User: The target is the DUF1722 domain-containing protein from Liquorilactobacillus capillatus, and the binder is an 85-residue minibinder.
Target sequence: MNKYWVMARSQSIYEKIKKIATSGQSENEKERTYRSLLAEATQMTPTIVTLRNTYQHVWGYYKKKATMAEKEFYLEELAQLSLKKDRLGPFLAHLAVKYQVQYLLRSRLITDYLTIVDSSTNYFN
Starting binder sequence: MDFEERLEDLLDKAEADGEEAMQKAAEVVKFLLSMIQSGNMSLTAFGYAAFQFDEIRDENINEKYELFDEFEEIIFEIKEELENQ

Computed backbone of the complex, before any changes:
Amino acid sequence: MNKYWVMARSQSIYEKIKKIATSGQSENEKERTYRSLLAEATQMTPTIVTLRNTYQHVWGYYKKKATMAEKEFYLEELAQLSLKKDRLGPFLAHLAVKYQVQYLLRSRLITDYLTIVDSSTNYFN
Amino acid sequence: MDFEERLEDLLDKAEADGEEAMQKAAEVVKFLLSMIQSGNMSLTAFGYAAFQFDEIRDENINEKYELFDEFEEIIFEIKEELENQ
């Protein structure tokens, strides 16, 4: 399960999951607490605030590799981010493929963008 | 592949390391061992462990720990095993 997917939905739930590690709960209770918090996050939808925060964290993987044009596009779309028009999410997913960032290619947030339309998967041909 | 033995080896290495990041990683390995040994390993249990490893690696992105690469490799292999069931 992917932390950026949770972060995009709720910073509060993301922080609660982080705190499980130091909670003193047994391993079985940690798993139950995680399952419950993940289920709660599943019922939520991203906001502009949570998406912006999440995309800034993902961008950190590209900062040293990105071209000037890619950085300019990132900054422009981040400033204009809205729930109606989110060009930044698909762009960051494209960069994960371009730069072969294996961690992000395994991330649910990224794979959801790459596999949204299974029957027409020509996003990056 | 015997994930229990590999995780026990990683745990020994992490616990022997004096760094806080490795002590945190050891706790995640203990969680995985507990799930495997109790027969409770699942995609959810894996997801929790992967979440916590990701946090530790992100908090230490500028540091080079050889054990992080070993952790990521076994995490990926466990995920593949669970997805192929």
């Amino acid at each position: 399960m992917n932390k950026y997917w949770v972060m995009a939905r709720s910073q509060s739930i993301y922080e609660k999951i982080k705190k499980i590690a130091t909670s003193g709960q047994s391993e079985n209770e940690k798993e139950r607490t995680y399952r419950s918090l993940l289920a709660e996050a599943t019922q939520m939808t991203p906001t502009i605030v949570t998406l912006r925060n999440t995309y800034q964290h993902v961008w950190g993987y590209y900062k040293k590799k990105a071209t000037m044009a890619e950085k300019e596009f990132y900054l422009e779309e981040l400033a204009q981010l809205s729930l109606k028009k989110d060009r930044l999410g698909p762009f960051l997913a494209h960069l994960a493929v371009k730069y072969q960032v294996q961690y992000l290619l395994r991330s649910r947030l990224i794979t959801d963008y790459l596999t949204i339309v299974d029957s027409s998967t020509n996003y990056f041909n | 592949m015997d994930f229990e033995e590999r995780l026990e080896d990683l745990l020994d290495k992490a616990e022997a390391d004096g760094e806080e990041a490795m002590q945190k990683a050891a706790e995640v390995v203990k969680f995985l061992l507990s799930m495997i040994q109790s027969g409770n390993m699942s995609l959810t249990a894996f997801g929790y462990a992967a979440f916590q490893f990701d946090e530790i690696r992100d908090e230490n992105i500028n540091e080079k720990y050889e054990l992080f690469d070993e952790f990521e490799e076994i995490i990926f292999e466990i995920k593949e095993e669970l997805e192929n069931q």
Every structure and outcome discussed here is a model's computation, not a laboratory measurement. The first step makes three mutations: F31Y on helix 2, and T44S and R57Y on helix 3. How does the result compare with the starting design?

Reply: It is predicted to boost binding plainly, so all three mutations carry forward as the new baseline. Phe31 packs on the target's Glu27 and Glu31; Tyr31 stays on Glu27 and adds a side-chain hydrogen bond to its backbone. Thr44 rests on the target's Tyr34 and Arg35, whereas Ser44 hydrogen-bonds to Glu31. Arg57 has no steady contact, but Tyr57 packs on the target's Tyr61 and Tyr103. The new polar and aromatic contacts probably help, though the step cannot say which mutation matters most.

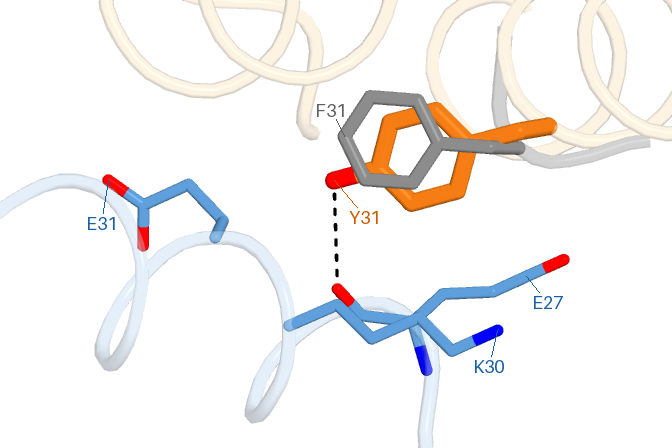
F31Y beside the target's Glu27, Lys30 and Glu31, with the old side chain in gray, the new one in orange and the target's residues in blue. Each close-up shows one of several predicted models, with close polar atoms joined by dashes; the text counts only contacts that most of the models share.

User: Next is D54S, on helix 3. What does it do?

Reply: Almost nothing: predicted affinity is about level, and the baseline keeps Asp54. Asp54 packs on the target's Met1, Lys3 and Tyr103. Ser54 touches only Tyr103, but also hydrogen-bonds to it. That new bond may offset the packing lost with a smaller side chain.

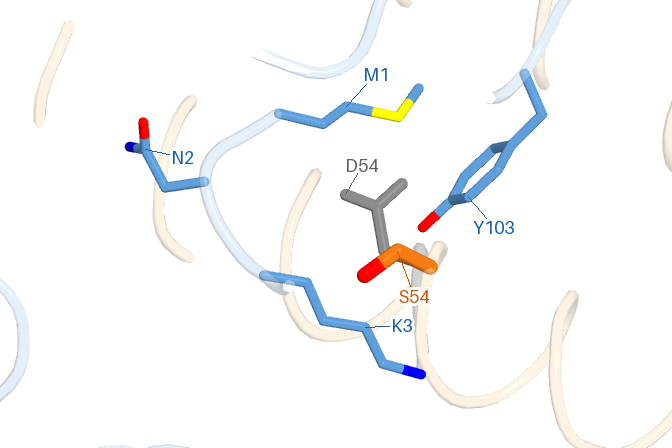
D54S near the target's Met1, Asn2, Lys3 and Tyr103.

User: And E55M, the neighbouring position?

Reply: This one also comes out even with the baseline in the prediction, so Glu55 stays. Glu55 forms a salt bridge with the target's Lys3 and a hydrogen bond to Tyr14. Met55 can do neither, yet still packs on Lys3, Tyr14 and Lys18. Meanwhile the binder's Glu59 gains a salt bridge with Lys18. The kept packing and this replacement charge pair plausibly cover the loss.

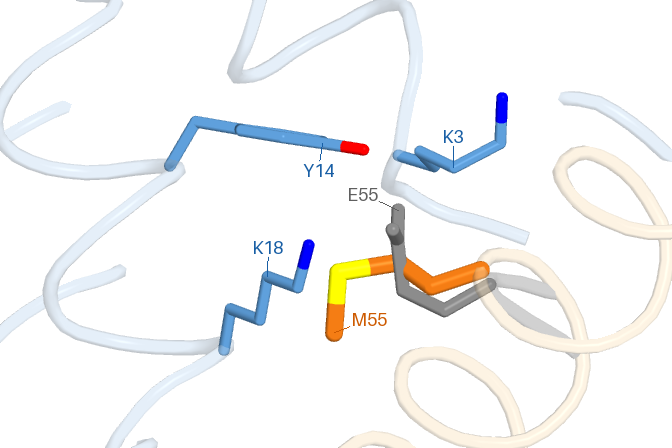
E55M against the target's Lys3, Tyr14 and Lys18.

User: The step after that is I61K, in the loop following helix 3. Does it matter?

Reply: Yes, the predicted effect is plainly positive, and Lys61 joins the baseline. Its own contact hardly explains why, since Ile61 and Lys61 both pack on the target's Tyr61. Other changes appear elsewhere: the binder's Glu55 gains a salt bridge with Lys18, Asp54 hydrogen-bonds to the backbone of Met1, and Lys79 packs on Met1. How the loop mutation would bring these about is not clear from the contacts.

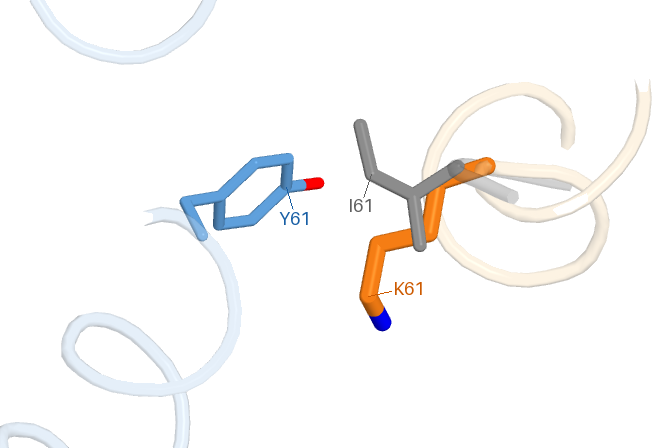
I61K beside the target's Tyr61.

User: Now three together: F51N and Y57E on helix 3, and K79E on helix 4. Where does that land?

Reply: Far behind the baseline in the prediction, so none is kept. Phe51 packs on a broad patch of the target: Asn2, Lys3, Val6, Tyr14, Ile17 and Tyr34. Tyr57 packs on Tyr103, and Lys79 on Met1. The model finds no reliable placement for the variant, so there are no new contacts to read. Small, polar Asn51 is probably a poor substitute for a large hydrophobic ring, but the three effects cannot be separated.

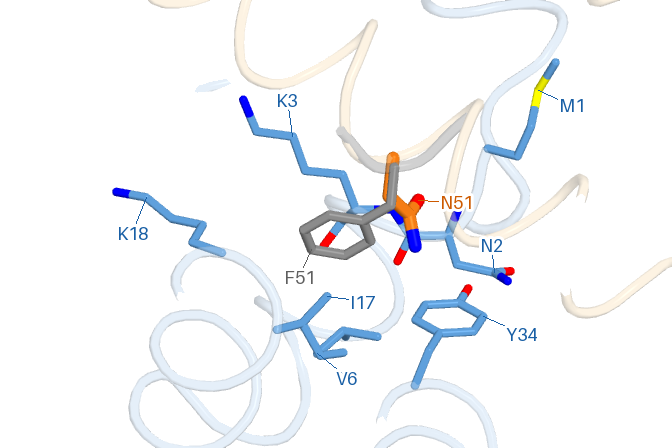
F51N laid onto the earlier design's pose, with the target's Asn2, Lys3, Val6, Ile17 and Tyr34 among the residues drawn.

User: What about Y48S alone, also on helix 3?

Reply: It is expected to be a much weaker binder, and Tyr48 stays. Tyr48 packs on the target's Ile20, Lys30 and Tyr34. With serine there, the model no longer settles on a dependable pose. Only one residue changes, so the loss belongs to this position; the likely reason is that serine is too small to fill the tyrosine's place.

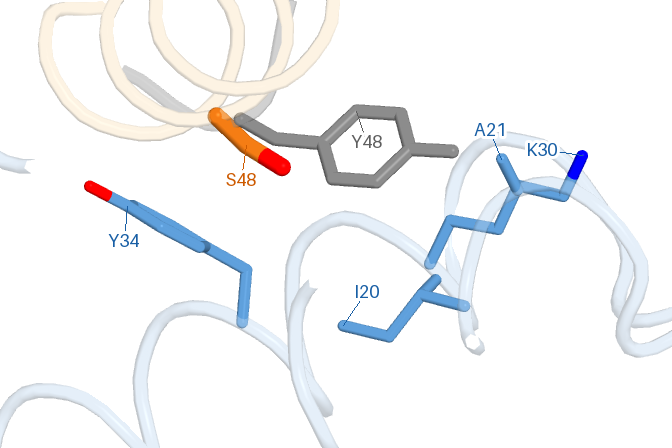
Y48S laid onto the earlier design's pose, near the target's Ile20, Ala21, Lys30 and Tyr34.

User: The next step puts Y48S together with M35F on helix 2 and K61P in the loop. Do the partners change the picture?

Reply: No, binding is again predicted to diminish greatly, and the baseline is unchanged. Met35 only grazes the target's Glu27 and Asn28, and Lys61 packs on Tyr61. The variant's pose is too uncertain to show what Phe35 or Pro61 would touch. Y48S is enough to account for a large loss, so this step says little about its partners.

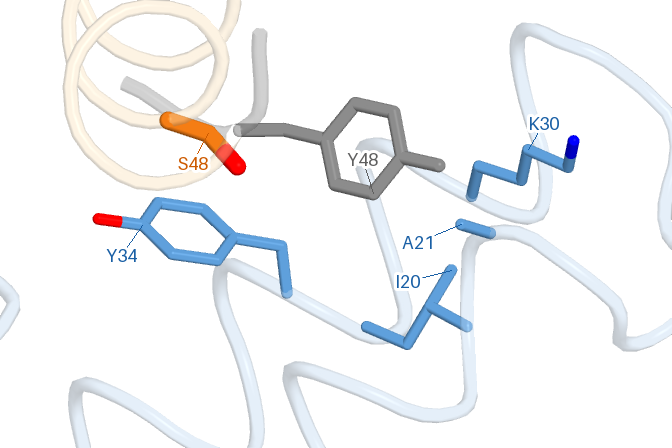
Y48S, from the step with M35F and K61P, laid onto the earlier pose near the target's Ile20, Ala21, Lys30 and Tyr34.

User: D54S returns, this time with E72D on helix 4. Better or worse?

Reply: Neither; the prediction puts it level with the baseline, which stays as it is. Asp54 loses its side-chain hydrogen bond to the backbone of Met1, while Ser54 packs on Met1, Lys3 and Tyr103 and makes a backbone hydrogen bond to Tyr103. Glu72 and Asp72 both form a salt bridge with the target's Arg106. Keeping the negative charge probably explains why the shorter side chain is tolerated.

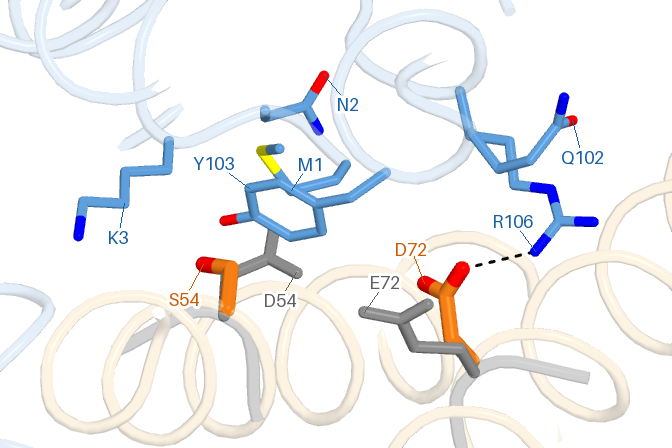
D54S and E72D near the target's Met1, Lys3, Tyr103 and Arg106.

User: Then F51L, with F76L and K79R on helix 4?

Reply: Predicted affinity is far lower, and all three mutations are dropped. Phe51 covers the same broad patch as before, Phe76 packs on the target's Arg106, and Lys79 on Met1. Again the modelled pose cannot be trusted. Leucine is hydrophobic too, so grease alone may not be enough where phenylalanine sits, but the step does not show whether position 51 or 76 is to blame.

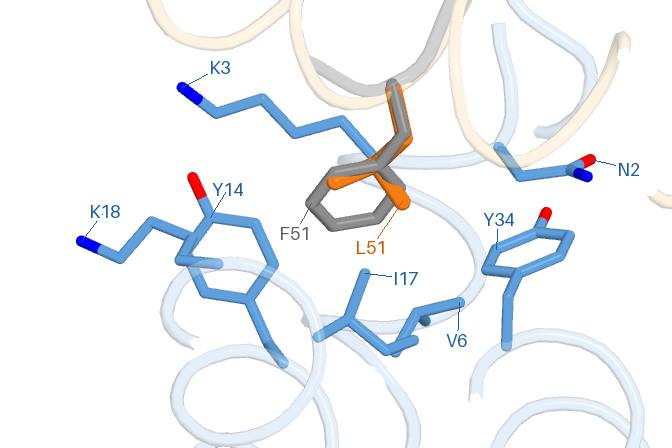
F51L near the target's Asn2, Lys3, Val6, Tyr14, Ile17 and Tyr34.

User: D54Y comes next, paired with K79N. What happens?

Reply: The pair comes out plainly ahead in the prediction, and both mutations enter the baseline. Tyr54 packs on the target's Met1 and Tyr103, and its backbone hydrogen-bonds to Lys3; Asp54's side-chain bond to the backbone of Met1 is gone. Lys79 packs on Met1, while Asn79 merely brushes Arg106. The larger aromatic surface at 54 is a likely benefit, but this step alone cannot divide the credit.

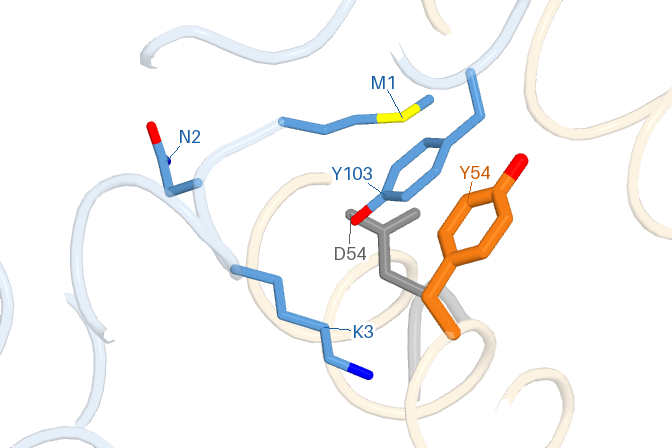
D54Y near the target's Met1, Asn2, Lys3 and Tyr103.

User: Y54S now changes that tyrosine to serine, alone. How does it fare?

Reply: It is expected to bind far more weakly, so Tyr54 stays. Ser54 still touches the target's Met1 and Tyr103 but loses the backbone bond to Lys3. Around it, the binder's Phe46 and Phe76 both come off Met1. Nothing else is mutated, so the loss traces to position 54, probably because serine lacks the tyrosine's bulk.

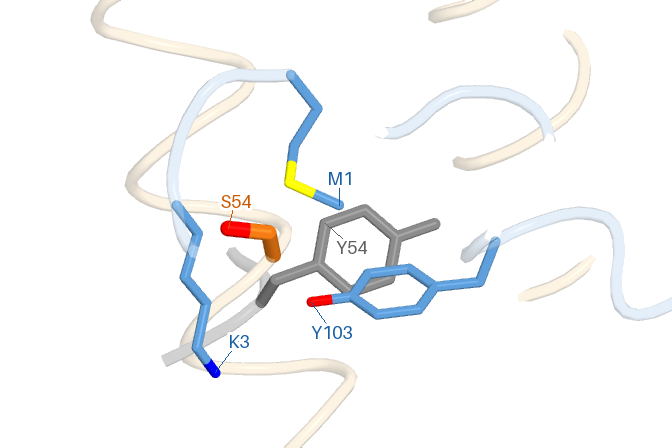
Y54S near the target's Met1, Lys3 and Tyr103.

User: Suppose Y54S comes with D17S, in a loop, and F71L, on helix 4?

Reply: That is predicted to be a weaker binder, by a plain margin, and is not kept. Positions 17 and 71 have no steady contact with the target before or after. Ser54 packs on Met1, Lys3 and Tyr103, its backbone now bonding to Tyr103 instead of Lys3, and Phe46 and Phe76 again leave Met1. Losing the ring at 54 is the likeliest cause, though the contacts cannot rule out the others.

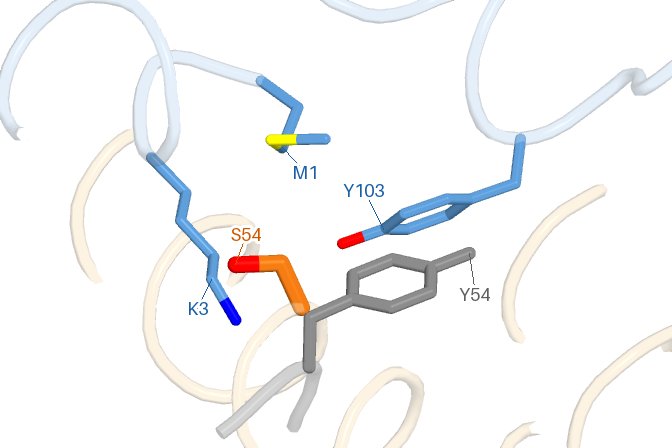
Y54S, from the step with D17S and F71L, near the target's Met1, Lys3 and Tyr103.

User: And Y54S with Q37E on helix 2 and I75L on helix 4?

Reply: Also plainly behind the baseline in the prediction. Position 37 touches nothing steadily in either version, and Ile75's faint contact with Met1 disappears with leucine. Ser54 gains packing on Lys3, and Tyr57 packs on Tyr61 and Tyr103, but Phe76 loses Met1 and Gln102. Those gains seem not to replace what Tyr54 provides.

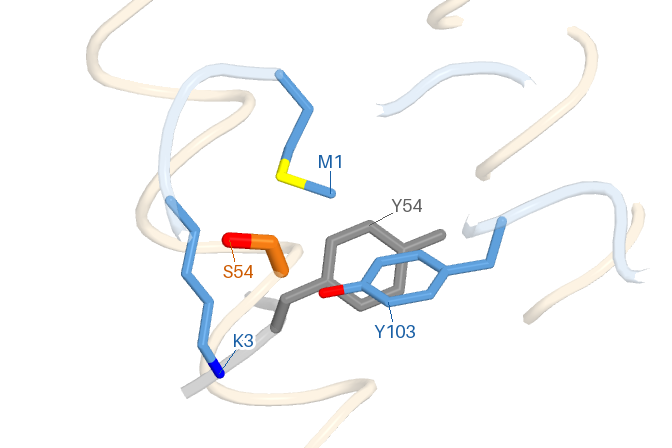
Y54S, from the step with Q37E and I75L, near the target's Met1, Lys3 and Tyr103.

User: F76Y, alone on helix 4, adds just a hydroxyl. Does that count?

Reply: It does: the predicted effect is plainly negative, and Phe76 stays. Phe76 packs on the target's Met1, Gln102, Tyr103 and Arg106. Tyr76 keeps most of this and even hydrogen-bonds to the backbone of Tyr103. Elsewhere, Phe46 loses Met1 and Gly47 its backbone bond to Tyr34. Perhaps the added polarity suits this packing site poorly, but the contacts give only a partial answer.

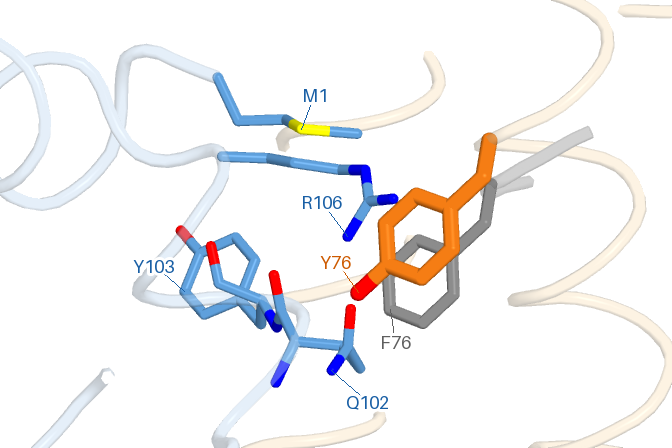
F76Y near the target's Met1, Gln102, Tyr103 and Arg106.

User: What if F76Y joins Y54S and E72D?

Reply: Binding is predicted to diminish plainly, so the baseline holds. Glu72, which now only skims Tyr103, becomes an Asp72 that forms a salt bridge with Arg106. Tyr76, however, packs on Arg106 alone. Y54S and F76Y each lower the prediction by themselves, and the extra charge pair evidently does not make up for them.

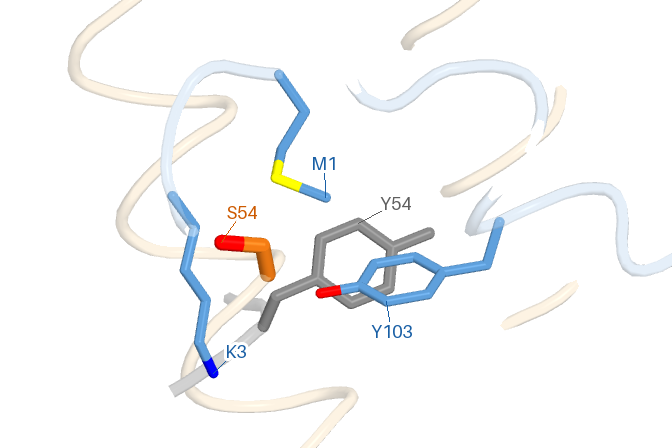
Y54S, from the step with E72D and F76Y, near the target's Met1, Lys3 and Tyr103.

User: Position 54 again, but with a hydrophobic replacement: Y54L?

Reply: Predicted affinity is plainly lower, and Tyr54 remains. Leu54 packs on Lys3 and Tyr103, but loses Met1 and the backbone bond to Lys3. Phe53, Tyr57 and Glu72 of the binder all gain contact with Tyr103, without restoring the balance. Hydrophobicity alone seems insufficient here; the aromatic ring probably matters.

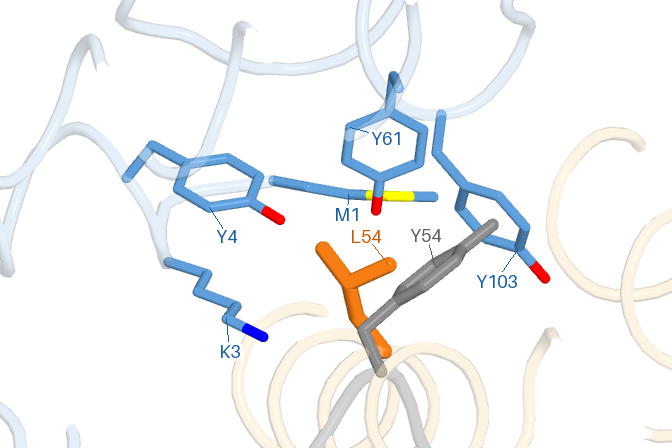
Y54L near the target's Met1, Lys3, Tyr4, Tyr61 and Tyr103.

User: Next, Y54S with E72D and I75L?

Reply: The trio is expected to be a plainly weaker binder and is set aside. Asp72 gains its salt bridge with Arg106, but Leu75 has no steady contact, and Phe76 loses Met1 and Gln102. One charge pair probably cannot stand in for the lost aromatic packing.

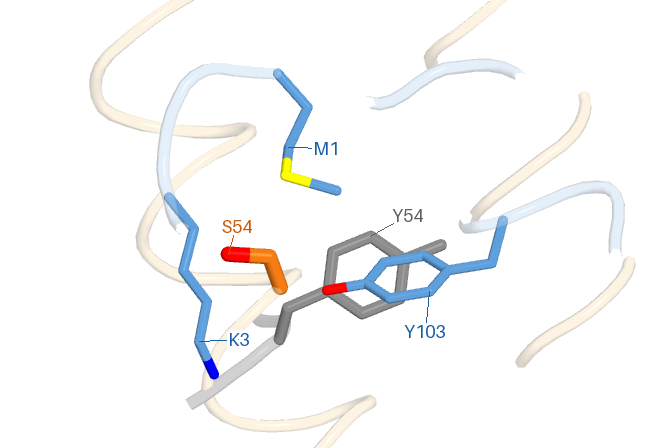
Y54S, from the step with E72D and I75L, near the target's Met1, Lys3 and Tyr103.

User: Then M35Q on helix 2, G47A on helix 3 and F76Y together?

Reply: This falls far behind the baseline in the prediction, and none is kept. Met35 packs on the target's Glu27, and Gly47 makes a backbone hydrogen bond to Tyr34; the variant has no trustworthy pose to compare. F76Y alone costs less, so M35Q, G47A or the combination probably adds harm, but which one is unresolved.

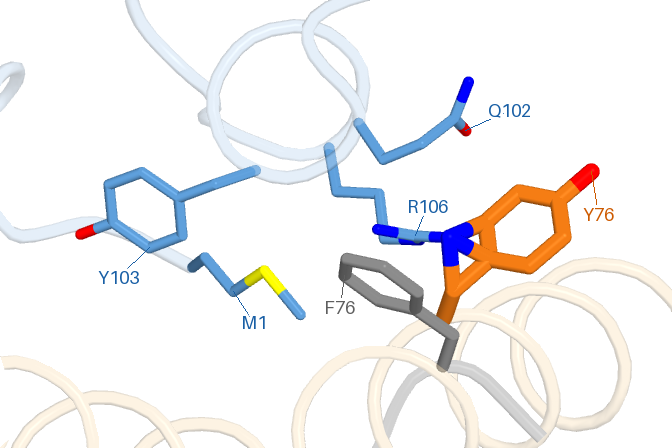
F76Y, from the step with M35Q and G47A, near the target's Met1, Gln102, Tyr103 and Arg106.

User: And Y54S with E72D alone?

Reply: It too is predicted to bind plainly less well, leaving the baseline unchanged. Asp72 packs on Arg106 and forms a salt bridge with it, while Phe46 and Phe76 lose Met1 and Ser44 its hydrogen bond to Glu31. The stronger charge contact appears not to offset the loss of Tyr54.

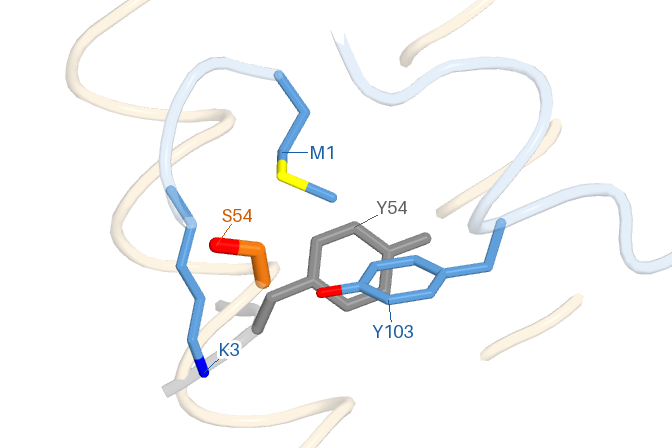
Y54S, from the step with E72D, near the target's Met1, Lys3 and Tyr103.

User: Which design stands at the end?

Reply: The baseline carrying F31Y, T44S, R57Y, I61K, D54Y and K79N is the overall best, and it is predicted to bind far more strongly than the starting design.
Final binder sequence: MDFEERLEDLLDKAEADGEEAMQKAAEVVKYLLSMIQSGNMSLSAFGYAAFQFYEIYDENKNEKYELFDEFEEIIFEINEELENQ

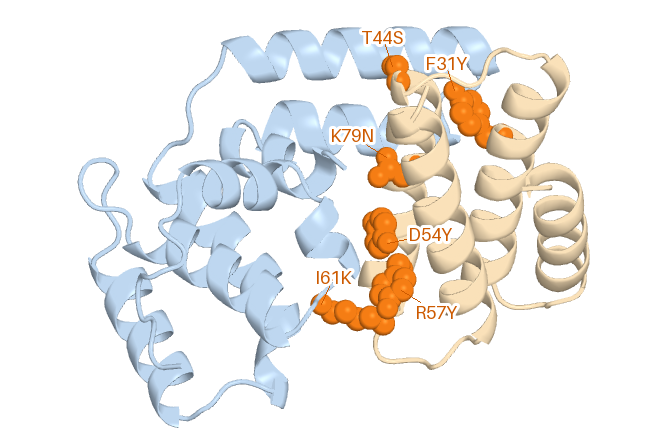
The whole final complex, with the target in pale blue, the binder in pale orange and the side chains that differ from the start as orange spheres.

User: So what does this target want from a binder?

Reply: The predictions favor a helix 3 that presents large aromatics. Tyr48, on Ile20, Lys30 and Tyr34, has the clearest support, since serine alone is very costly. Position 54 favors tyrosine against Met1 and Tyr103: serine and leucine both lose ground, while aspartate and serine scored alike earlier. Phe51 probably needs to stay large and aromatic, though its replacements were only tried in company. On helix 4, Phe76 is favored over tyrosine, so an extra hydroxyl there is best avoided.

Around this core, acidic side chains suit the target's lysines and arginine. Glu55 and Asp58 pair with Lys3, yet methionine at 55 costs nothing in the prediction, so packing there may matter as much as charge. At 72, either acid can reach Arg106, but that does not compensate for losing Tyr54. Tyr31 and Ser44 offer hydrogen bonds near Glu27 and Glu31, and Lys61 is favored over isoleucine, for reasons the contacts leave open. The individual worth of Tyr31, Ser44, Tyr57 and Asn79 remains untested. Above all, avoid small polar residues at 48 and 54, and be wary of them at 51.